Side chains at the interface of a minibinder and Na(+)-translocating NADH-quinone reductase subunit B

The target is Na(+)-translocating NADH-quinone reductase subunit B from Gammaproteobacteria, possibly just one domain of it.

Target sequence: MTIKELKKTFKQSQIPVQLLSQEGDIYLCQVDGKHLLRNNDASPAIFHSIGEAKETLGHHIAPHLQLVYSEAYDEMFHPEDKNQ

Starting binder, 78 residues: SYHFKKFSKKTQKKVEKKLLKKFKKLGVSKMMQNYLLLFMREIAGGEGAKDENVNEDMIDDVVDYVEDYYLMIKKSIQ

Modelled complex:
């Protein structure tokens, strides 16, 4: 899903938009748990701050971003690995 | 837009298995692995997709593209 497509879709339906914190102070974006966010040229959409992500995605989307950190993500999706 | 031939669910599992082996060797986090698997399904997956003359070279092309996508992301990390 491109940024253009997300902006268009979000106008019609408020869907979950997750900002994934990675090592090295970068953020990736996942939409509705199904799609990765790409730049309009289909390259990886990589943000170097939460502020950059908010600026790029715009005022309609920015207040609805859900922040996900690698450690919390791992516990949420692989609880058996943390069963110890 | 860069498009691959769409694979069946069975062939997607084969691509996934090859990717997971590479991700283990590279030390890719679980979050990144799930992110890259969503990418694979988006570029080479589809509802009701059926394999037509799919071979190992076509599978390896998808595996390589996804790995290159990861390496591009990793280069953005300091």
């Amino acid at each position: 899903m491109t940024i253009k497509e997300l902006k268009k879709t979000f106008k019609q339906s408020q869907i979950p938009v997750q900002l994934l914190s990675q090592e090295g102070d970068i953020y990736l974006c996942q939409v509705d748990g199904k799609h990765l966010l790409r730049n309009n040229d289909a390259s990886p959409a990589i943000f170097h701050s939460i502020g950059e992500a908010k600026e790029t995605l715009g005022h309609h989307i920015a207040p609805h971003l859900q922040l996900v950190y690698s450690e919390a993500y791992d516990e949420m999706f692989h609880p058996e690995d943390k069963n110890q | 837009s860069y498009h691959f031939k769409k694979f069946s669910k069975k062939t997607q599992k084969k691509v996934e298995k090859k990717l997971l082996k590479k991700f283990k060797k590279l030390g890719v986090s679980k979050m990144m692995q799930n992110y890259l698997l969503l990418f694979m399904r988006e570029i080479a997956g589809g509802e009701g997709a059926k394999d037509e003359n799919v071979n190992e070279d076509m599978i390896d092309d998808v595996v390589d593209y996804v790995e290159d996508y990861y390496l591009m992301i990793k280069k953005s990390i300091q």

The site on the target includes strand residues, among them nonpolar Leu20, Ile26, Leu28 and Leu36 and polar Gln22, Gln30, Lys34 and His35. Its loops add Met1, Glu23, Arg38, Ala42, Pro44, Ile46 and others. The binder faces this surface mainly with helices 2 and 3.

All structures and effects on binding are a prediction model's estimates, presumably reasonable but not measured. Each trial makes substitutions in the template, the best binder so far, and is judged against it. A template's contacts can vary between predictions.

1. Leu38Trp is predicted to be neutral. On helix 2, the leucine only grazes target Gln30, Gly33, Lys34 and Leu36, while tryptophan rests against Lys34. Elsewhere, the backbone of binder Ser76 gains a hydrogen bond to target His48, and binder Met31 leaves target Leu20 and Val68. Gains and losses may cancel, and the template stays.

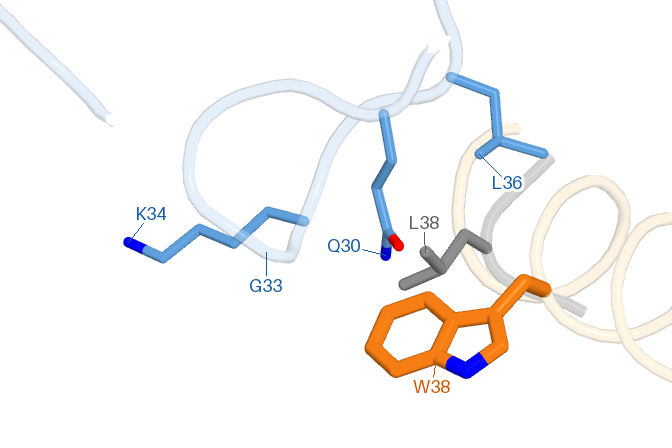
Leu38Trp beside target Gln30, Gly33, Lys34 and Leu36, with the old side chain gray, the new one orange and target residues blue. Dashes in these pictures mark polar contacts in a single prediction; only those that persist from model to model count as bonds in the text.

2. Lys30Gln leaves predicted binding unchanged. The helix 2 lysine brushes target Tyr73 and Asp74, and glutamine finds no lasting partner. The positive charge seems to contribute little, despite the nearby aspartate.

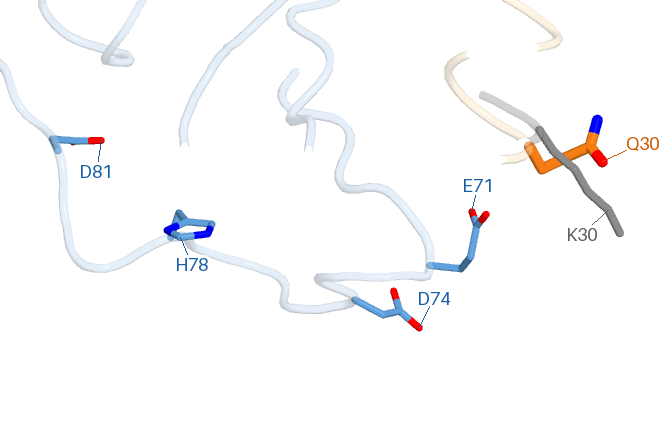
Lys30Gln with target Glu71, Asp74, His78 and Asp81.

3. Ile77Val brings neither a predicted gain nor a loss. Both side chains reach from helix 3 to target Ile26, and valine also meets target Gly24, while binder Met31 loses target Val68. The smaller branched residue apparently serves about as well.

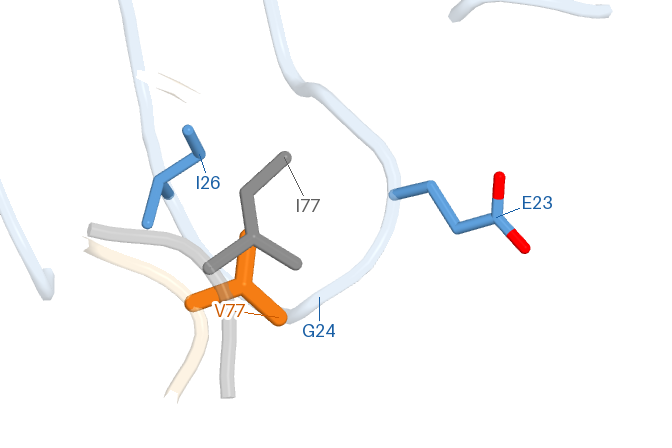
Ile77Val with target Glu23, Gly24 and Ile26.

4. Lys30Asn is neutral, by the model. Asparagine keeps the lysine's faint contact with target Tyr73 and Asp74. Two uncharged replacements have made no difference, suggesting a peripheral position. The starting binder is still the template.

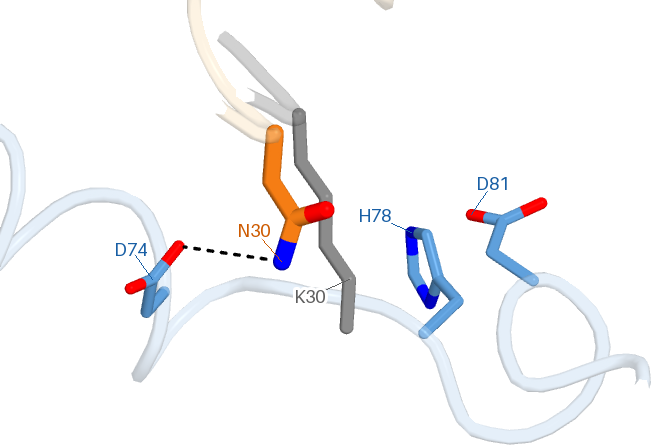
Lys30Asn with target Asp74, His78 and Asp81.

5. With Tyr69Met, predicted affinity holds steady. The helix 3 tyrosine lies against target Leu36, Arg38 and Pro44, of which methionine keeps only Pro44. Binder Ile73 also loses target Ile46, but binder Leu38 and Glu42 settle onto target Leu36, perhaps compensating. The substitution is not kept.

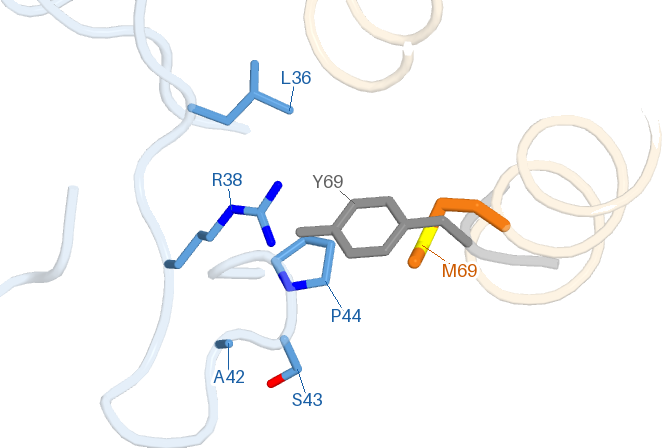
Tyr69Met with target Leu36, Arg38 and Pro44.

6. Met72Gln + Ser76Ala is predicted to be beneficial and becomes the template. Both helix 3 positions keep their partners, target Pro44 and Ile46 respectively, and binder Leu38 gains contact with target Leu36. Alanine favors helices and suits a nonpolar neighbor, while glutamine may tolerate partial exposure better than methionine. Either substitution could be responsible.

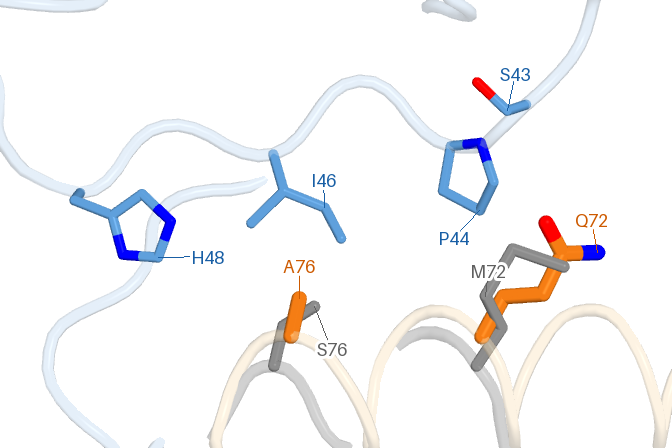
Met72Gln + Ser76Ala with target Ser43, Pro44, Ile46 and His48.

7. Tyr35Arg + Tyr69Ala is less likely to bind, by the model, and is dropped. In the template, Tyr35 on helix 2 covers target Leu20, Leu28 and Leu36, and Tyr69 meets target Arg38 and Pro44. The variant cannot be placed reliably, so its contacts are unknown. A charge among leucines and the removal of a ring are both plausible costs.

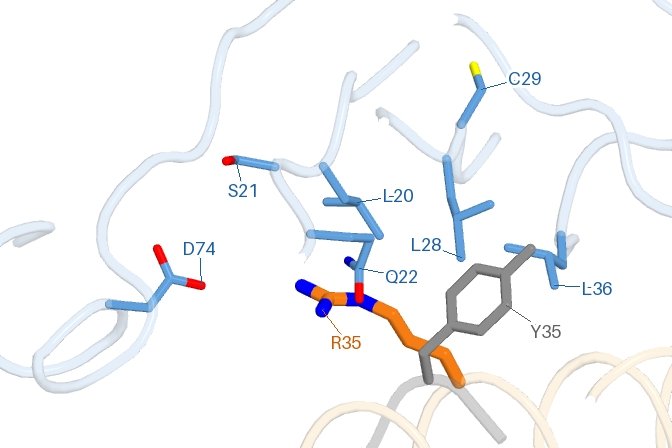
Tyr35Arg with target Leu20, Gln22, Leu28 and Leu36.

8. With Glu42Asp + Ile77Met, predicted affinity increases, and both are carried forward. Glutamate on helix 2 hydrogen-bonds to target His35 and the backbone of target Leu36. The shorter aspartate keeps the His35 bond and also nestles against that residue. Methionine retains target Ile26 and extends to target Glu23. Closer fit or longer reach may explain the gain, which comes although binder Leu38 loses target Gln30, Lys34 and Leu36.

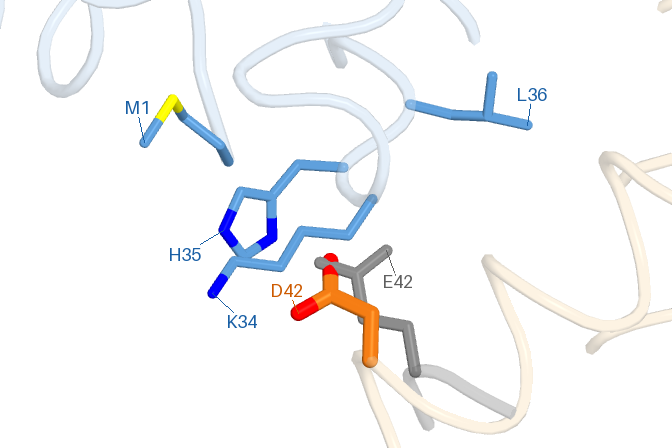
Glu42Asp with target Met1, Lys34, His35 and Leu36.

9. Phe39Leu gives a predicted gain and joins the template. Both residues contact target Leu36 and Arg38 from helix 2, so the contacts do not explain the difference. A smaller nonpolar side chain may simply fit more easily.

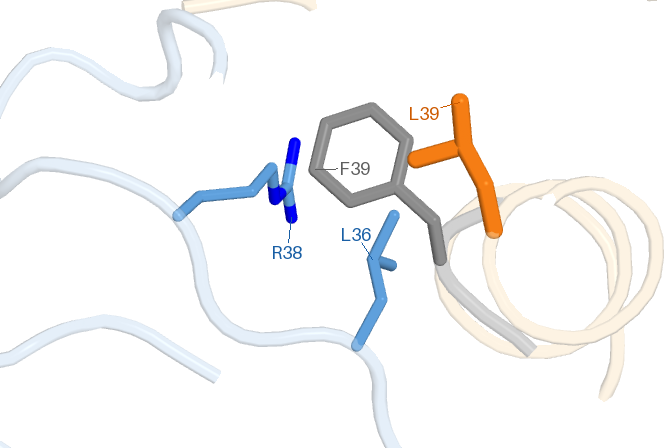
Phe39Leu with target Leu36 and Arg38.

10. Leu38Lys is predicted to be deleterious, so leucine stays. Here leucine leans on target Gln30 and Lys34, and lysine trades that for a hydrogen bond to the backbone of target Gly33. Since tryptophan is tolerated, the likely cost is lost nonpolar contact or a positive charge near target Lys34.

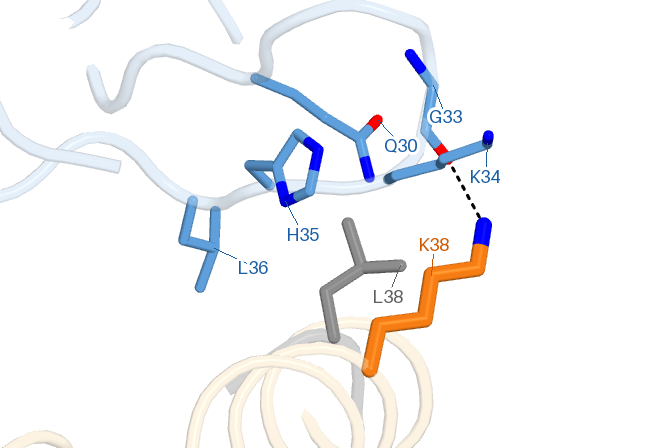
Leu38Lys with target Gln30, Gly33 and Lys34.

11. Lys9Leu + Ile73Met produces a large predicted loss and is discarded. Position 9, on helix 1, has no stable target contact before or after. On helix 3, isoleucine bridges target Leu28 and Pro44, whereas methionine holds only Leu28. Binder Tyr69 also loses target Arg38. The broken bridge is a plausible cause, but an effect of position 9 on the binder's fold cannot be excluded.

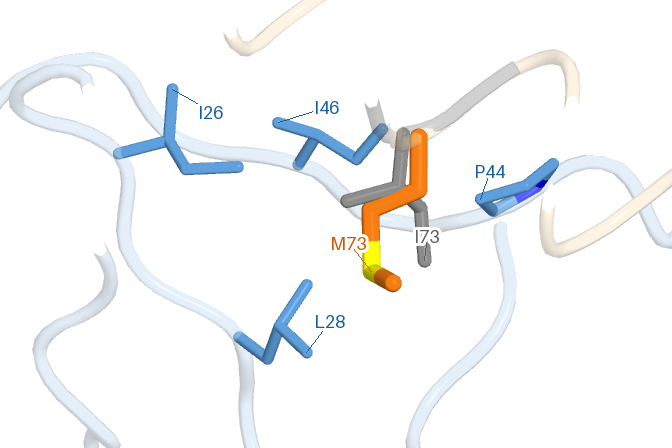
Ile73Met with target Ile26, Leu28, Pro44 and Ile46.

12. Tyr69Phe improves predicted binding and enters the template. The ring keeps target Leu36, Arg38 and Pro44, although binder Met32 loosens from target Leu28. No new contact accounts for the gain. Perhaps the tyrosine hydroxyl is costly to shield from water without a partner.

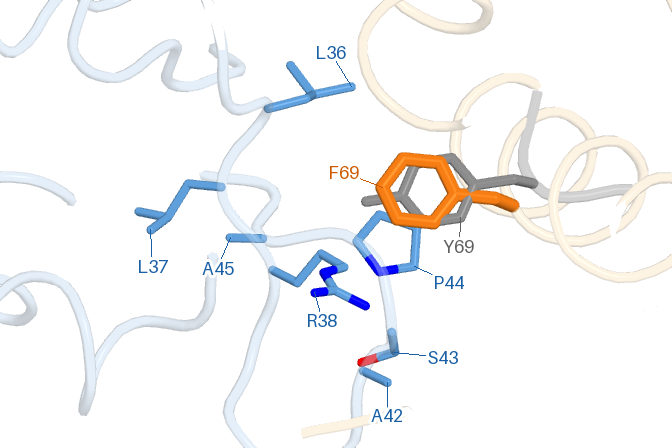
Tyr69Phe with target Leu36, Arg38 and Pro44.

13. After Met32Tyr, predicted binding is essentially unchanged. The helix 2 methionine skims target Gln22 and Leu28, while tyrosine hydrogen-bonds to the first and presses against the second. Binder Leu38 also gains target Lys34, and binder Asp42 forms a salt bridge with target Arg38. Added contacts need not improve a design, and methionine stays.

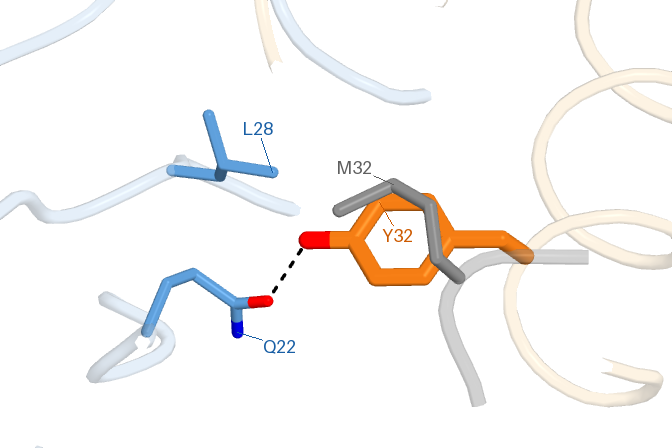
Met32Tyr with target Gln22 and Leu28.

14. Ser1Thr + Tyr2Gln reduces predicted binding and is not kept. In the binder's N-terminal loop, position 1 has no steady partner either way. Tyrosine touches target Ala42 and glutamine does not, though binder Met32 regains target Leu28. The lost ring contact may matter, but neither substitution is tested alone.

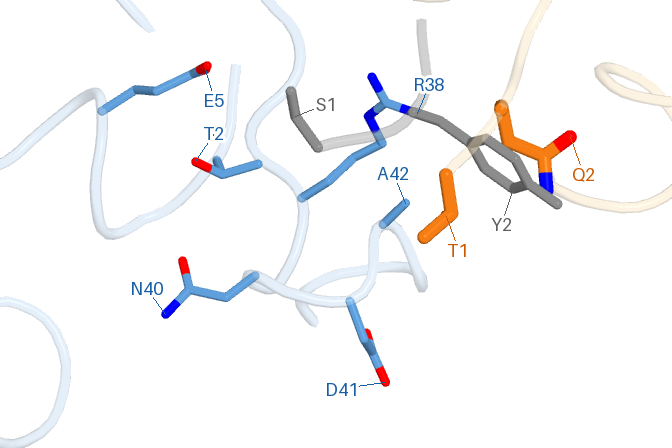
Ser1Thr + Tyr2Gln with target Arg38, Asn40, Asp41 and Ala42.

15. With Leu39Asp + Ile73Met, predicted affinity decreases, and the template stands. Leucine here only brushes target Arg38. Aspartate forms a salt bridge with it, contacts target Leu36, and makes hydrogen bonds to the target backbone at Lys34 and Leu36. Methionine again keeps target Leu28 but loses Pro44, and binder Tyr65 swaps its hydrogen bond to target Ala42 for contact with Arg38. Both pairs containing Ile73Met fare worse, which casts suspicion on it without isolating it.

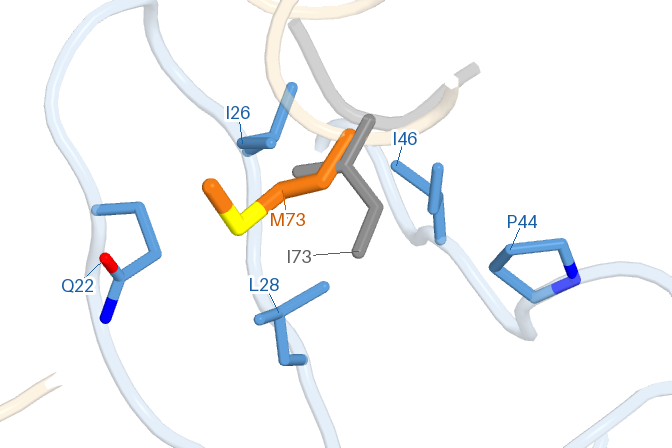
Ile73Met with target Gln22, Ile26, Leu28, Pro44 and Ile46.

16. Phe69Trp + Met77Leu is predicted to be strongly deleterious and is rejected. Tryptophan keeps target Leu36, Arg38 and Pro44 and adds a hydrogen bond to the backbone of target Ala42. Leucine keeps target Glu23 and Ile26 but loses Gln22. These modest shifts hardly explain so large a loss. Crowding by the bigger ring or leucine's shorter reach may contribute.

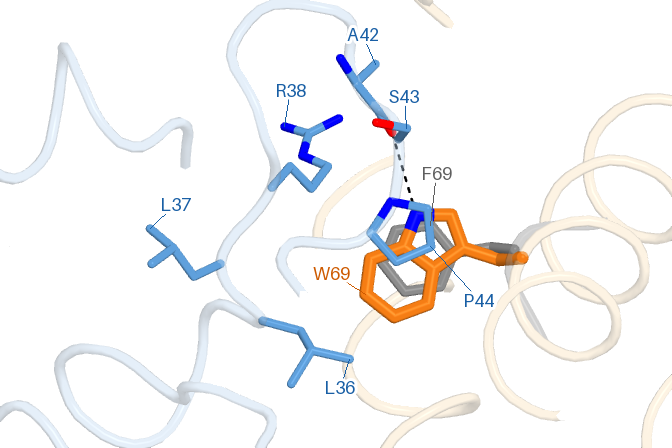
Phe69Trp with target Leu36, Arg38, Ala42 and Pro44.

The best design is the template from trial 12, carrying Phe39Leu + Glu42Asp + Tyr69Phe + Met72Gln + Ser76Ala + Ile77Met. By the model, it is far more likely to bind than the start, and its interface is predicted with confidence.

Final sequence: SYHFKKFSKKTQKKVEKKLLKKFKKLGVSKMMQNYLLLLMRDIAGGEGAKDENVNEDMIDDVVDYVEDFYLQIKKAMQ

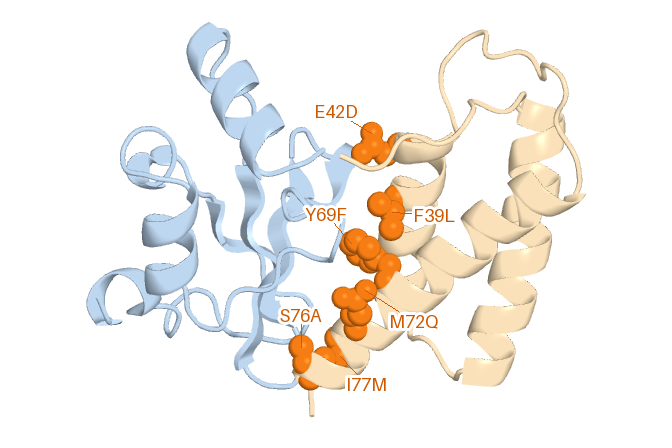
The final complex, with the target pale blue, the binder pale orange and side chains that differ from the start as orange spheres.

Against this target, the predictions favor a largely nonpolar face on binder helix 3. Phenylalanine at 69 lies over target Leu36, Arg38 and Pro44, and isoleucine at 73 spans target Leu28 and Pro44. Glutamine at 72 and alanine at 76, favored as a pair, meet target Pro44 and Ile46. Methionine at 77 reaches target Gln22, Glu23 and Ile26, and is favored together with a short acid at 42 beside target His35.

On helix 2, the predictions favor leucine at 39 and a nonpolar residue at 38. The best design also retains Tyr35 against target Leu20, and its Tyr2 and Tyr65 meet target Ala42. Binder positions 30 and 32 tolerate the replacements tried.

The predictions disfavor lysine at 38. On the weaker evidence of paired substitutions, they also disfavor methionine at 73, arginine at 35 with alanine at 69, tryptophan at 69 with leucine at 77, and threonine at 1 with glutamine at 2. Overall, side-chain fit appears to count for more than extra hydrogen bonds or salt bridges.